Designing a nanobody against the toxin RelE

A histidine on a helix of the target is the most distinctive residue of this site, with a ring that can both pack against side chains and form hydrogen bonds. The target is the addiction module toxin RelE from the Parcubacteria group, and the binder is a nanobody.

Target sequence: MRRINLTARAQKFLHKLPPKHERQVVGKIASLADNPLPSDSKQLTGYALLRRADIGEYRIIYDTEKTTLFVILIGRRNDSDVYKELRRAM

Starting nanobody: QVQLQESGGGLVQPGGSLRLSCAASGSIFNIIFMGWYRQTPGNQRELVATIANGGTTVYADSLKGRFTISRENAENTVYLQMNSLKPEDTAIYYCKYFDITSSGEPATYWGQGTQVTVSS

In silico complex, binder last:
């Protein structure tokens, strides 16, 4: 299982969630740390090194290396604000 | 069975400083973040600061600049340095650890709380 690293933006998003949703999202992150390429993940269009995966209403934007899962952003699945935040982070 | 114990709270005059500590006992496997929250009577707990694995910090906007969160990497201990304390900072301060257990399950741990009182 890879070490998990969260950006400040990802942490801020998690802190706003109801406890049940926080657990769901962190549960998905744990799953990605074990297997970063599940069948329901995709390479993010326009960002060759980044992937996306979803859980419920939420989307996780992440990058993976041999030993570490980097969670770059978390946002709502159908909200263009995730991509606005990503452009600002880049 | 993870248990968290806060220490370092107490009574302090406005403008003073306190340093809170939170130590974990038991099996902690893969910390996502550790942090501090605070609560006044009749209100929900509010975020003060968190520190993620790898050292990235987040602070509540109103507290940035006066409070500093830090951690000891080897000891599962988190600290909150509180400077320039104001009466508005009076609250019970709780530490929170968010862990991924050895079975891969998310787990949240809270301390019992330590009282901070800022009064002349």
């Amino acid at each position: 299982m890879r070490r998990i690293n969260l950006t400040a933006r990802a942490q801020k998003f998690l802190h706003k969630l109801p406890p049940k949703h926080e657990r769901q999202v962190v549960g998905k992150i744990a799953s990605l740390a074990d297997n970063p390429l599940p069948s329901d993940s995709k390479q993010l269009t326009g960002y060759a090194l980044l992937r996306r995966a979803d859980i419920g209403e939420y989307r996780i934007i992440y990058d993976t290396e041999k030993t570490t899962l980097f969670v770059i952003l978390i946002g709502r699945r159908n909200d263009s604000d995730v991509y606005k935040e990503l452009r600002r982070a880049m | 069975q993870v248990q968290l114990q806060e220490s370092g709270g107490g009574l302090v005059q406005p403008g003073g400083s306190l340093r809170l500590s939170c130590a974990a006992s038991g099996s902690i496997f893969n910390i996502i973040f550790m942090g501090w929250y605070r609560q006044t009577p009749g209100n929900q707990r509010e975020l003060v600061a968190t520190i993620a694995n790898g050292g990235t910090t987040v602070y509540a906007d109103s507290l940035k600049g006066r409070f500093t969160i830090s951690r000891e990497n080897a000891e599962n201990t988190v600290y909150l340095q509180m400077n320039s304390l104001k009466p508005e900072d009076t609250a019970i301060y709780y530490c929170k650890y968010f862990d991924i257990t050895s079975s891969g399950e998310p787990a949240t741990y809270w301390g019992q709380g330590t009282q901070v009182t800022v009064s002349s």

All structures and binding outcomes here are computational estimates, and none has been measured. Numbering runs sequentially along each chain, without an antibody scheme, and residues belong to the binder unless assigned to the target.

At the start, F33, L47 and T50 surround the histidine, target H15. CDR1 and CDR2 meet the strand at target R3 to L6, CDR2 also covers target A8 to K12, and CDR3 lies along the helix at target E22 to A30. Each design is made from, and compared with, the best one so far, called the parent sequence.

1. Is T56V with F98L an upgrade? Prediction: yes, a large upgrade. In CDR2, V56 keeps threonine's backbone hydrogen bond to target Q11 and extends its packing from target A8 to T7. In CDR3, L98 keeps only target V26, where phenylalanine also reaches target E22 and R23. Elsewhere, N30 gains a hydrogen bond to the backbone of target R2, and Y37 gains one to target H15. Neither mutation can be credited alone, and both enter the parent sequence.

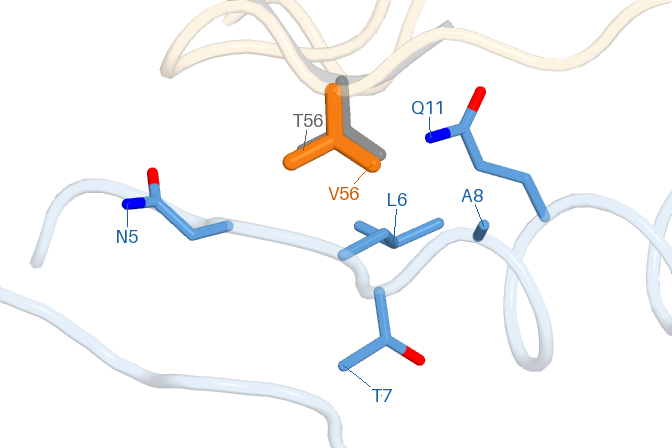
T56V near target T7, A8 and Q11, with the old side chain gray, the new one orange and target residues blue. The close-ups each come from a single predicted structure, whose polar contacts are dashed; only those that persist from model to model count as bonds in the text.

2. Does V58R lose or gain affinity relative to the parent sequence? Prediction: it loses a great deal. V58 in CDR2 rests against target A8, Q11 and K12, whereas the arginine design cannot be placed reliably. A long, positive side chain probably fits poorly against this helix, especially beside a lysine. V58 stays.

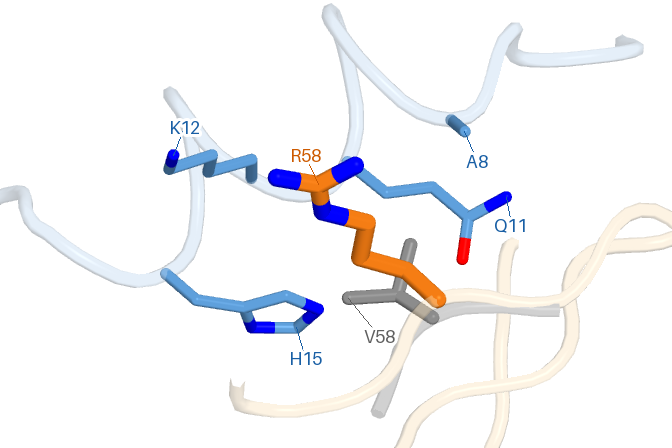
V58R beside target A8, Q11, K12 and H15.

3. Would you expect N30W with T50S to destabilise the complex? Prediction: no, stability likely stays about the same. In CDR1, W30 trades the hydrogen bond to the backbone of target R2 for packing against target M1 and R3. In CDR2, S50 keeps threonine's hydrogen bonds to target Q11 and H15, suggesting that the hydroxyl is the useful part. Neither mutation is kept.

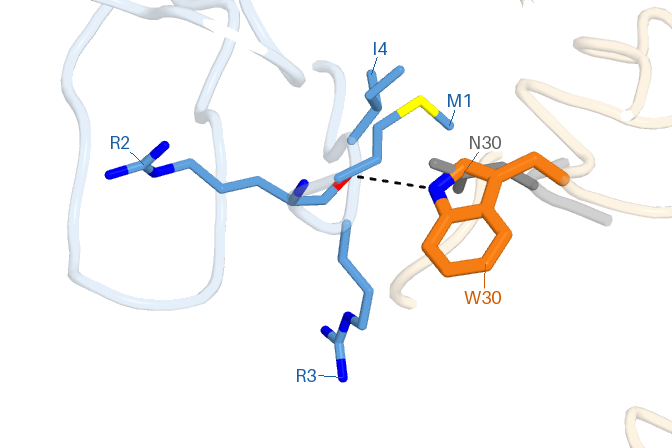
N30W beside target M1, R2, R3 and I4.

4. Is T57E with P106Y likely to harm binding? Prediction: yes, likely very harmful. Position 57 in CDR2 only grazes the target with either side chain. P106 in CDR3 lies against target R23, V26 and G27, and its backbone hydrogen-bonds to that arginine. Tyrosine adds a hydrogen bond to target E22 but loses the backbone bond and the target G27 contact, perhaps a poor trade, although T57E may contribute. Both are dropped.

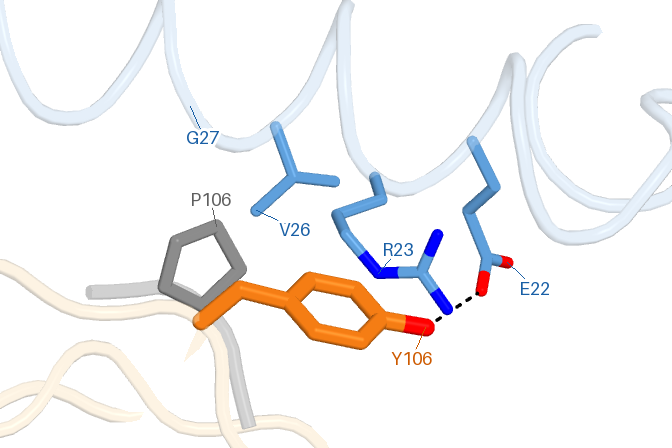
P106Y with target E22, R23, V26 and G27.

5. Do I32K, A52S and G54T make this binder stickier? Prediction: no, far less sticky. In the parent sequence, I32 in CDR1 touches target I4 and L6, while in CDR2 A52 meets target Q11 and G54 skims target N5. No dependable complex emerges after the mutations. Placing lysine's charge on a hydrophobic patch is a plausible cause, but the three effects cannot be separated. None is kept.

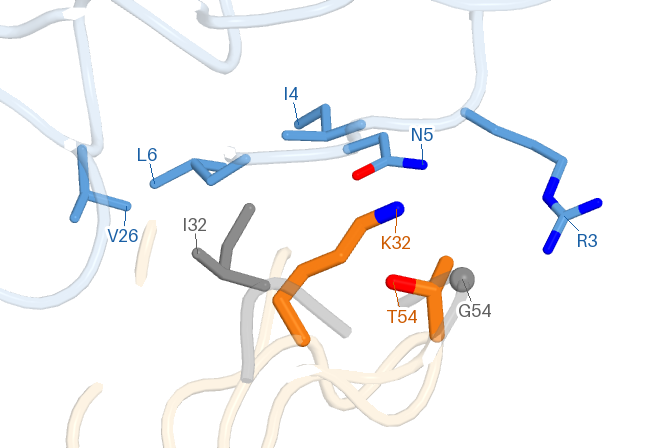
I32K and G54T near target R3 to L6 and V26.

6. Is I100M tolerated without loss of affinity? Prediction: no, much affinity is lost. I100 in CDR3 contacts target M1 and A30, and with methionine the binder's placement becomes uncertain. Both side chains are hydrophobic, so isoleucine's shorter, branched shape probably matters. I100 stays.

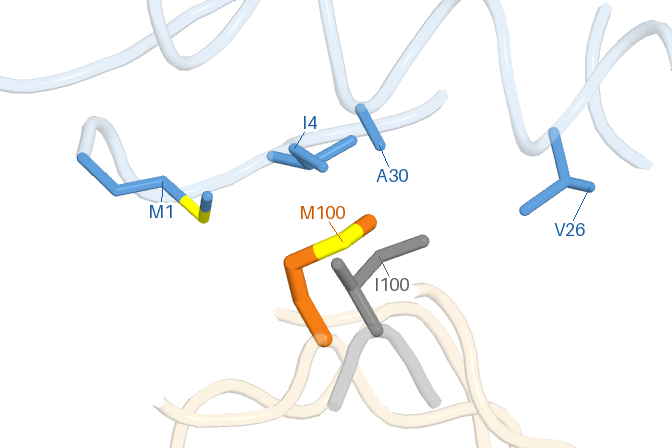
I100M among target M1, I4, V26 and A30.

7. Is F33Y an upgrade? Prediction: yes, an upgrade. This CDR1 ring still lies against target H15, and its new hydroxyl hydrogen-bonds to target E22, which plausibly explains the gain. I32 also picks up target V26 and N53 picks up target R3, while Y37 loses its bond to target H15 and L98 leaves target V26. F33Y joins the parent sequence.

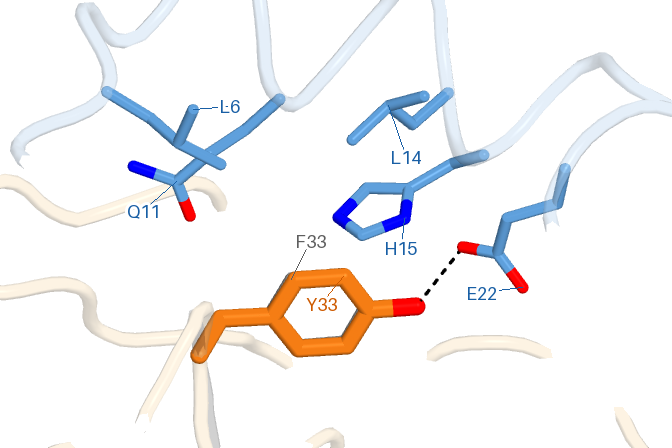
F33Y with target Q11, L14, H15 and E22.

8. Does V58L lose or gain affinity? Prediction: it loses affinity. Leucine keeps valine's contacts with target Q11 and K12 but gives up target A8. Y37 regains its bond to target H15 and L98 returns to target V26, evidently without compensating. As with arginine, a longer side chain seems to suit this spot less well. V58 stays.

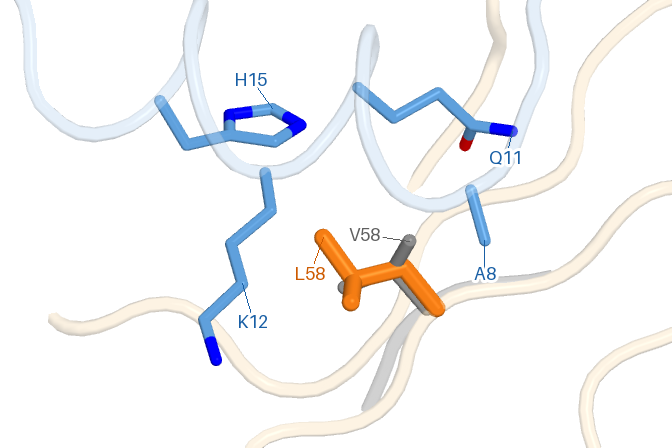
V58L beside target A8, Q11, K12 and H15.

9. Would you expect I100N to destabilise the complex? Prediction: yes, it is likely greatly destabilised. Asparagine keeps target A30 and exchanges target M1 for I4, putting a polar amide among hydrophobic groups. I32, A52 and N53 also lose packing against target V26, Q11 and R3, respectively. Taken with I100M, this suggests that both shape and nonpolar character count. I100 is retained.

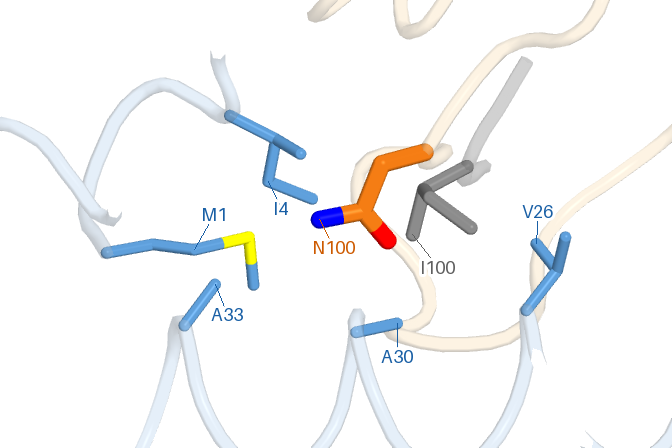
I100N among target M1, I4, V26 and A30.

10. Is E105L likely to harm binding? Prediction: no, likely neutral. E105 in CDR3 forms a salt bridge with target R23, whereas leucine makes no lasting contact, and N53 loses its packing against target R3. The salt bridge apparently adds little, perhaps because water competes for both charges. The parent sequence is unchanged.

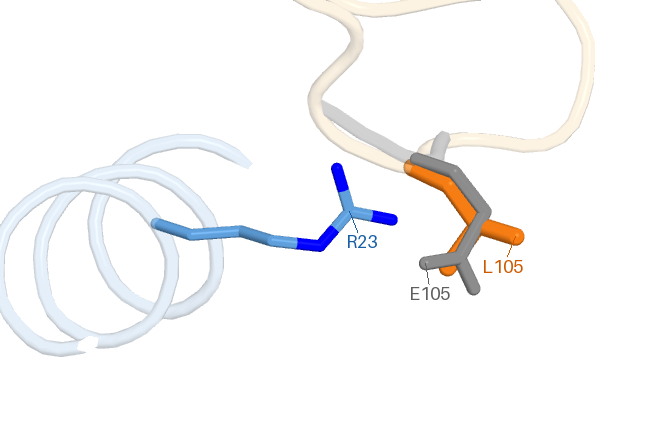
E105L beside target R23.

11. Do Y33R and T50D make the binder stickier? Prediction: no, much less sticky. Y33 and T50 both touch target H15, and together they hydrogen-bond to target Q11, H15 and E22. With the charged pair, no convincing bound arrangement appears. The histidine's surroundings may prefer a ring and a neutral hydroxyl, though either mutation could be responsible. Both are discarded.

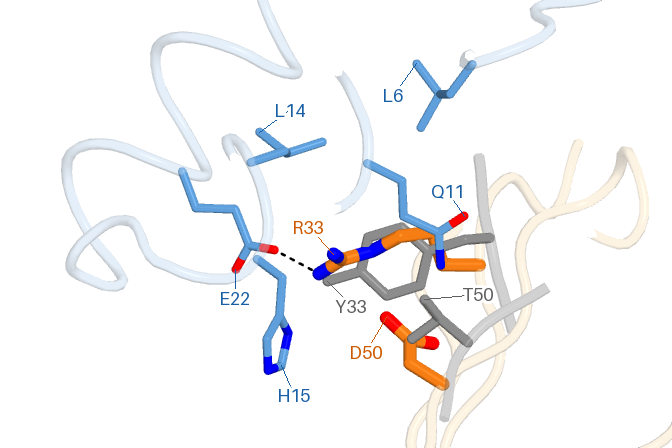
Y33R and T50D around target Q11, L14, H15 and E22.

12. Are N30Y, T50Q and G54L tolerated without loss of affinity? Prediction: no, affinity falls sharply. Y30 spreads over target M1, R3 and I4, bonding to the backbone of target I4 instead of R2, and L54 reaches target N5. However, Q50 loses threonine's hydrogen bonds to target Q11 and H15, Y33 leaves that histidine, and I32 loses target L6 and V26. The central losses probably outweigh the gains at the edge. None is carried forward.

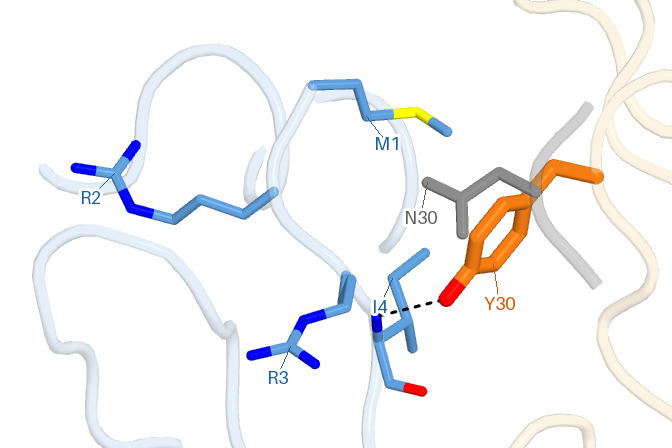
N30Y beside target M1, R2, R3 and I4.

13. Is P106L an upgrade? Prediction: no, a large downgrade. Leucine still touches target R23 and V26, but the target G27 contact and the backbone hydrogen bond to target R23 disappear, just as with tyrosine. Proline's compact ring may hold CDR3 close to the helix where glycine leaves room. P106 stays.

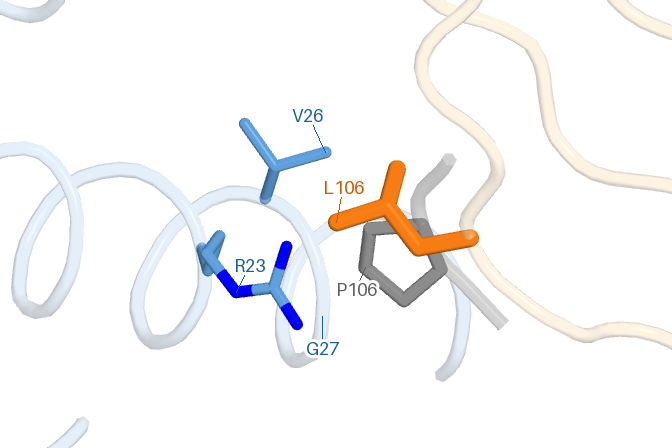
P106L with target R23, V26 and G27.

14. Does the design with T50Q, V56S and V58T lose or gain affinity? Prediction: it loses heavily. In the parent sequence, these CDR2 residues cover target T7, A8, Q11, K12 and H15, and the new design has no reliable placement. Glutamine may be too long for position 50, and replacing two valines with polar residues may weaken packing, but no single cause is isolated. All three are dropped.

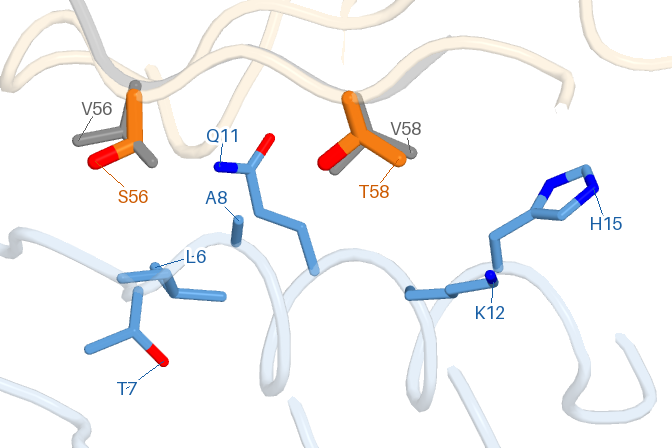
V56S and V58T near target T7, A8, Q11, K12 and H15.

15. Would you expect N53G with V58T to destabilise the complex? Prediction: yes, it is likely destabilised. In CDR2, G53 gives up asparagine's packing against target R3 and N5 and its hydrogen bond to the backbone of target I4. T58 keeps valine's partners, yet T50 and Y33 both lose hold of target H15. A looser loop or a more polar position 58 might shift the fit. Neither mutation is kept.

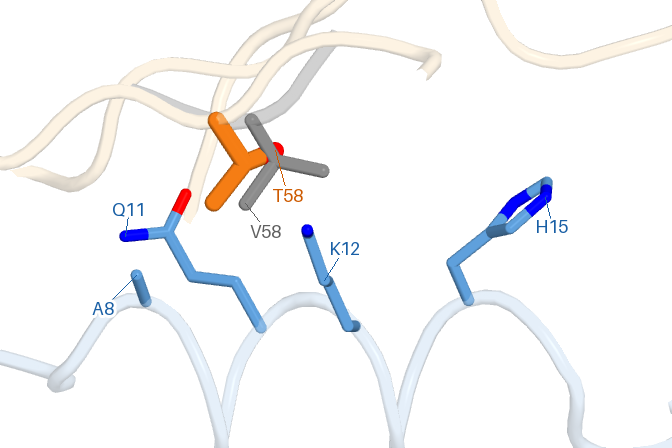
V58T beside target A8, Q11, K12 and H15.

16. Are F29L, V56D and D99I likely to harm binding? Prediction: no, likely beneficial. L29 in CDR1 reaches target M1, where phenylalanine has no stable contact. D56 preserves the packing against target T7 and A8 and the backbone bond to target Q11, while position 99 in CDR3 has no steady partner either way. N30 gains packing against target R3 and I4 and a hydrogen bond to the latter's backbone. A better seated CDR1 may explain the gain, though no mutation earns sole credit. All three enter the parent sequence.

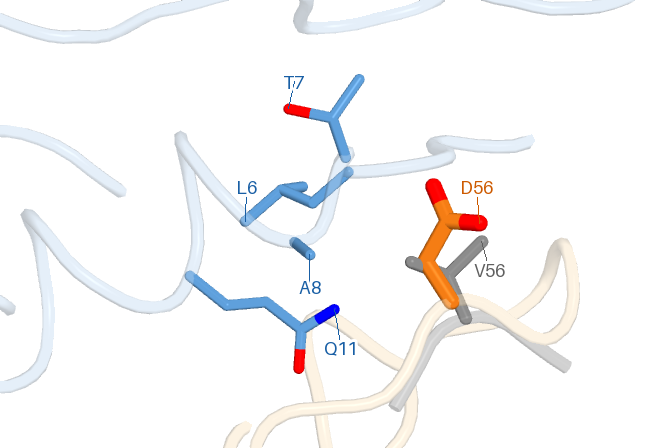
V56D near target L6, T7, A8 and Q11.

17. Does N53I make the binder stickier? Prediction: no, about equally sticky. Isoleucine loses asparagine's hydrogen bond to the backbone of target I4 and only brushes target R3, I4 and N5. Y33 also loses packing against target E22, and I100 against target M1. The contacts do not explain why these losses cost so little. N53 stays.

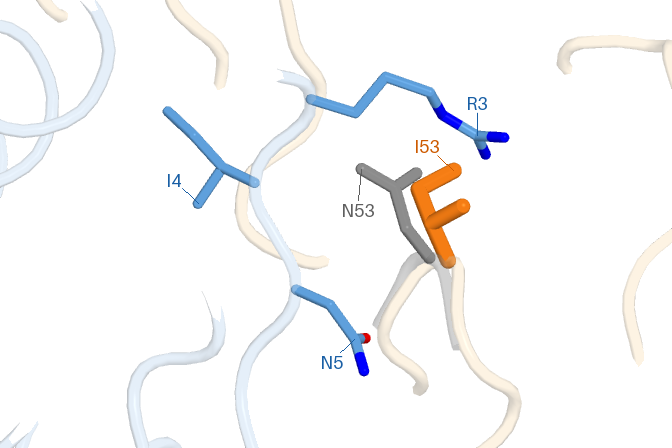
N53I beside target R3, I4 and N5.

The best overall is design 16, which differs from the start by F29L, F33Y, T56D, F98L and D99I. It is predicted to bind far better than the starting nanobody, and its interface is modelled with confidence.

Final sequence: QVQLQESGGGLVQPGGSLRLSCAASGSILNIIYMGWYRQTPGNQRELVATIANGGDTVYADSLKGRFTISRENAENTVYLQMNSLKPEDTAIYYCKYLIITSSGEPATYWGQGTQVTVSS

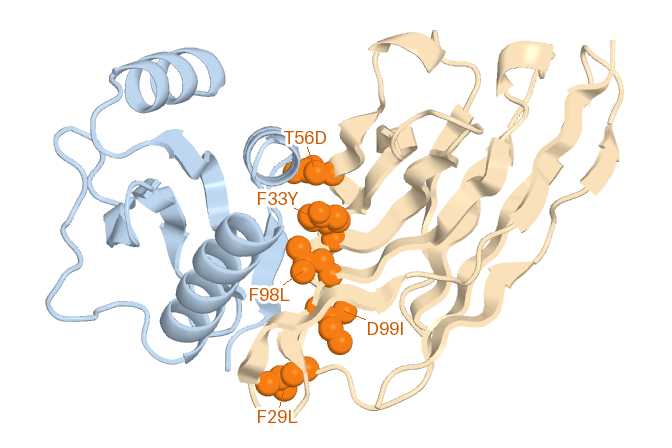
The whole final complex, with the target pale blue, the binder pale orange and side chains that differ from the start as orange spheres.

Around target H15, the predictions favor tyrosine at binder position 33, whose hydroxyl reaches target E22, and a small hydroxyl side chain at 50 that bonds to target Q11 and H15. They also favor compact nonpolar residues along the helices: V58 against target A8, Q11 and K12, I100 against target M1 and A30, and P106 against target V26 and G27. L47 against target H15 and the salt bridge from K96 to target E22 are present in both the starting and final designs, but are never varied.

Along the target's strand, the favored design has a hydrophobic I32 on target I4 and L6, with N30 bonding to the backbone. L29, L98 and I99 arrive only in combinations, so their separate value is unknown. Position 56 bonds through its backbone and accommodates threonine, valine or aspartate, while the side-chain bonds of N53 and E105 appear dispensable.

The predictions argue against longer side chains at 58, methionine or asparagine at 100, and bulky replacements for P106. With less certainty, because the evidence comes from combined mutations, they also discourage charge at 32, 33 or 50, and glutamine at 50.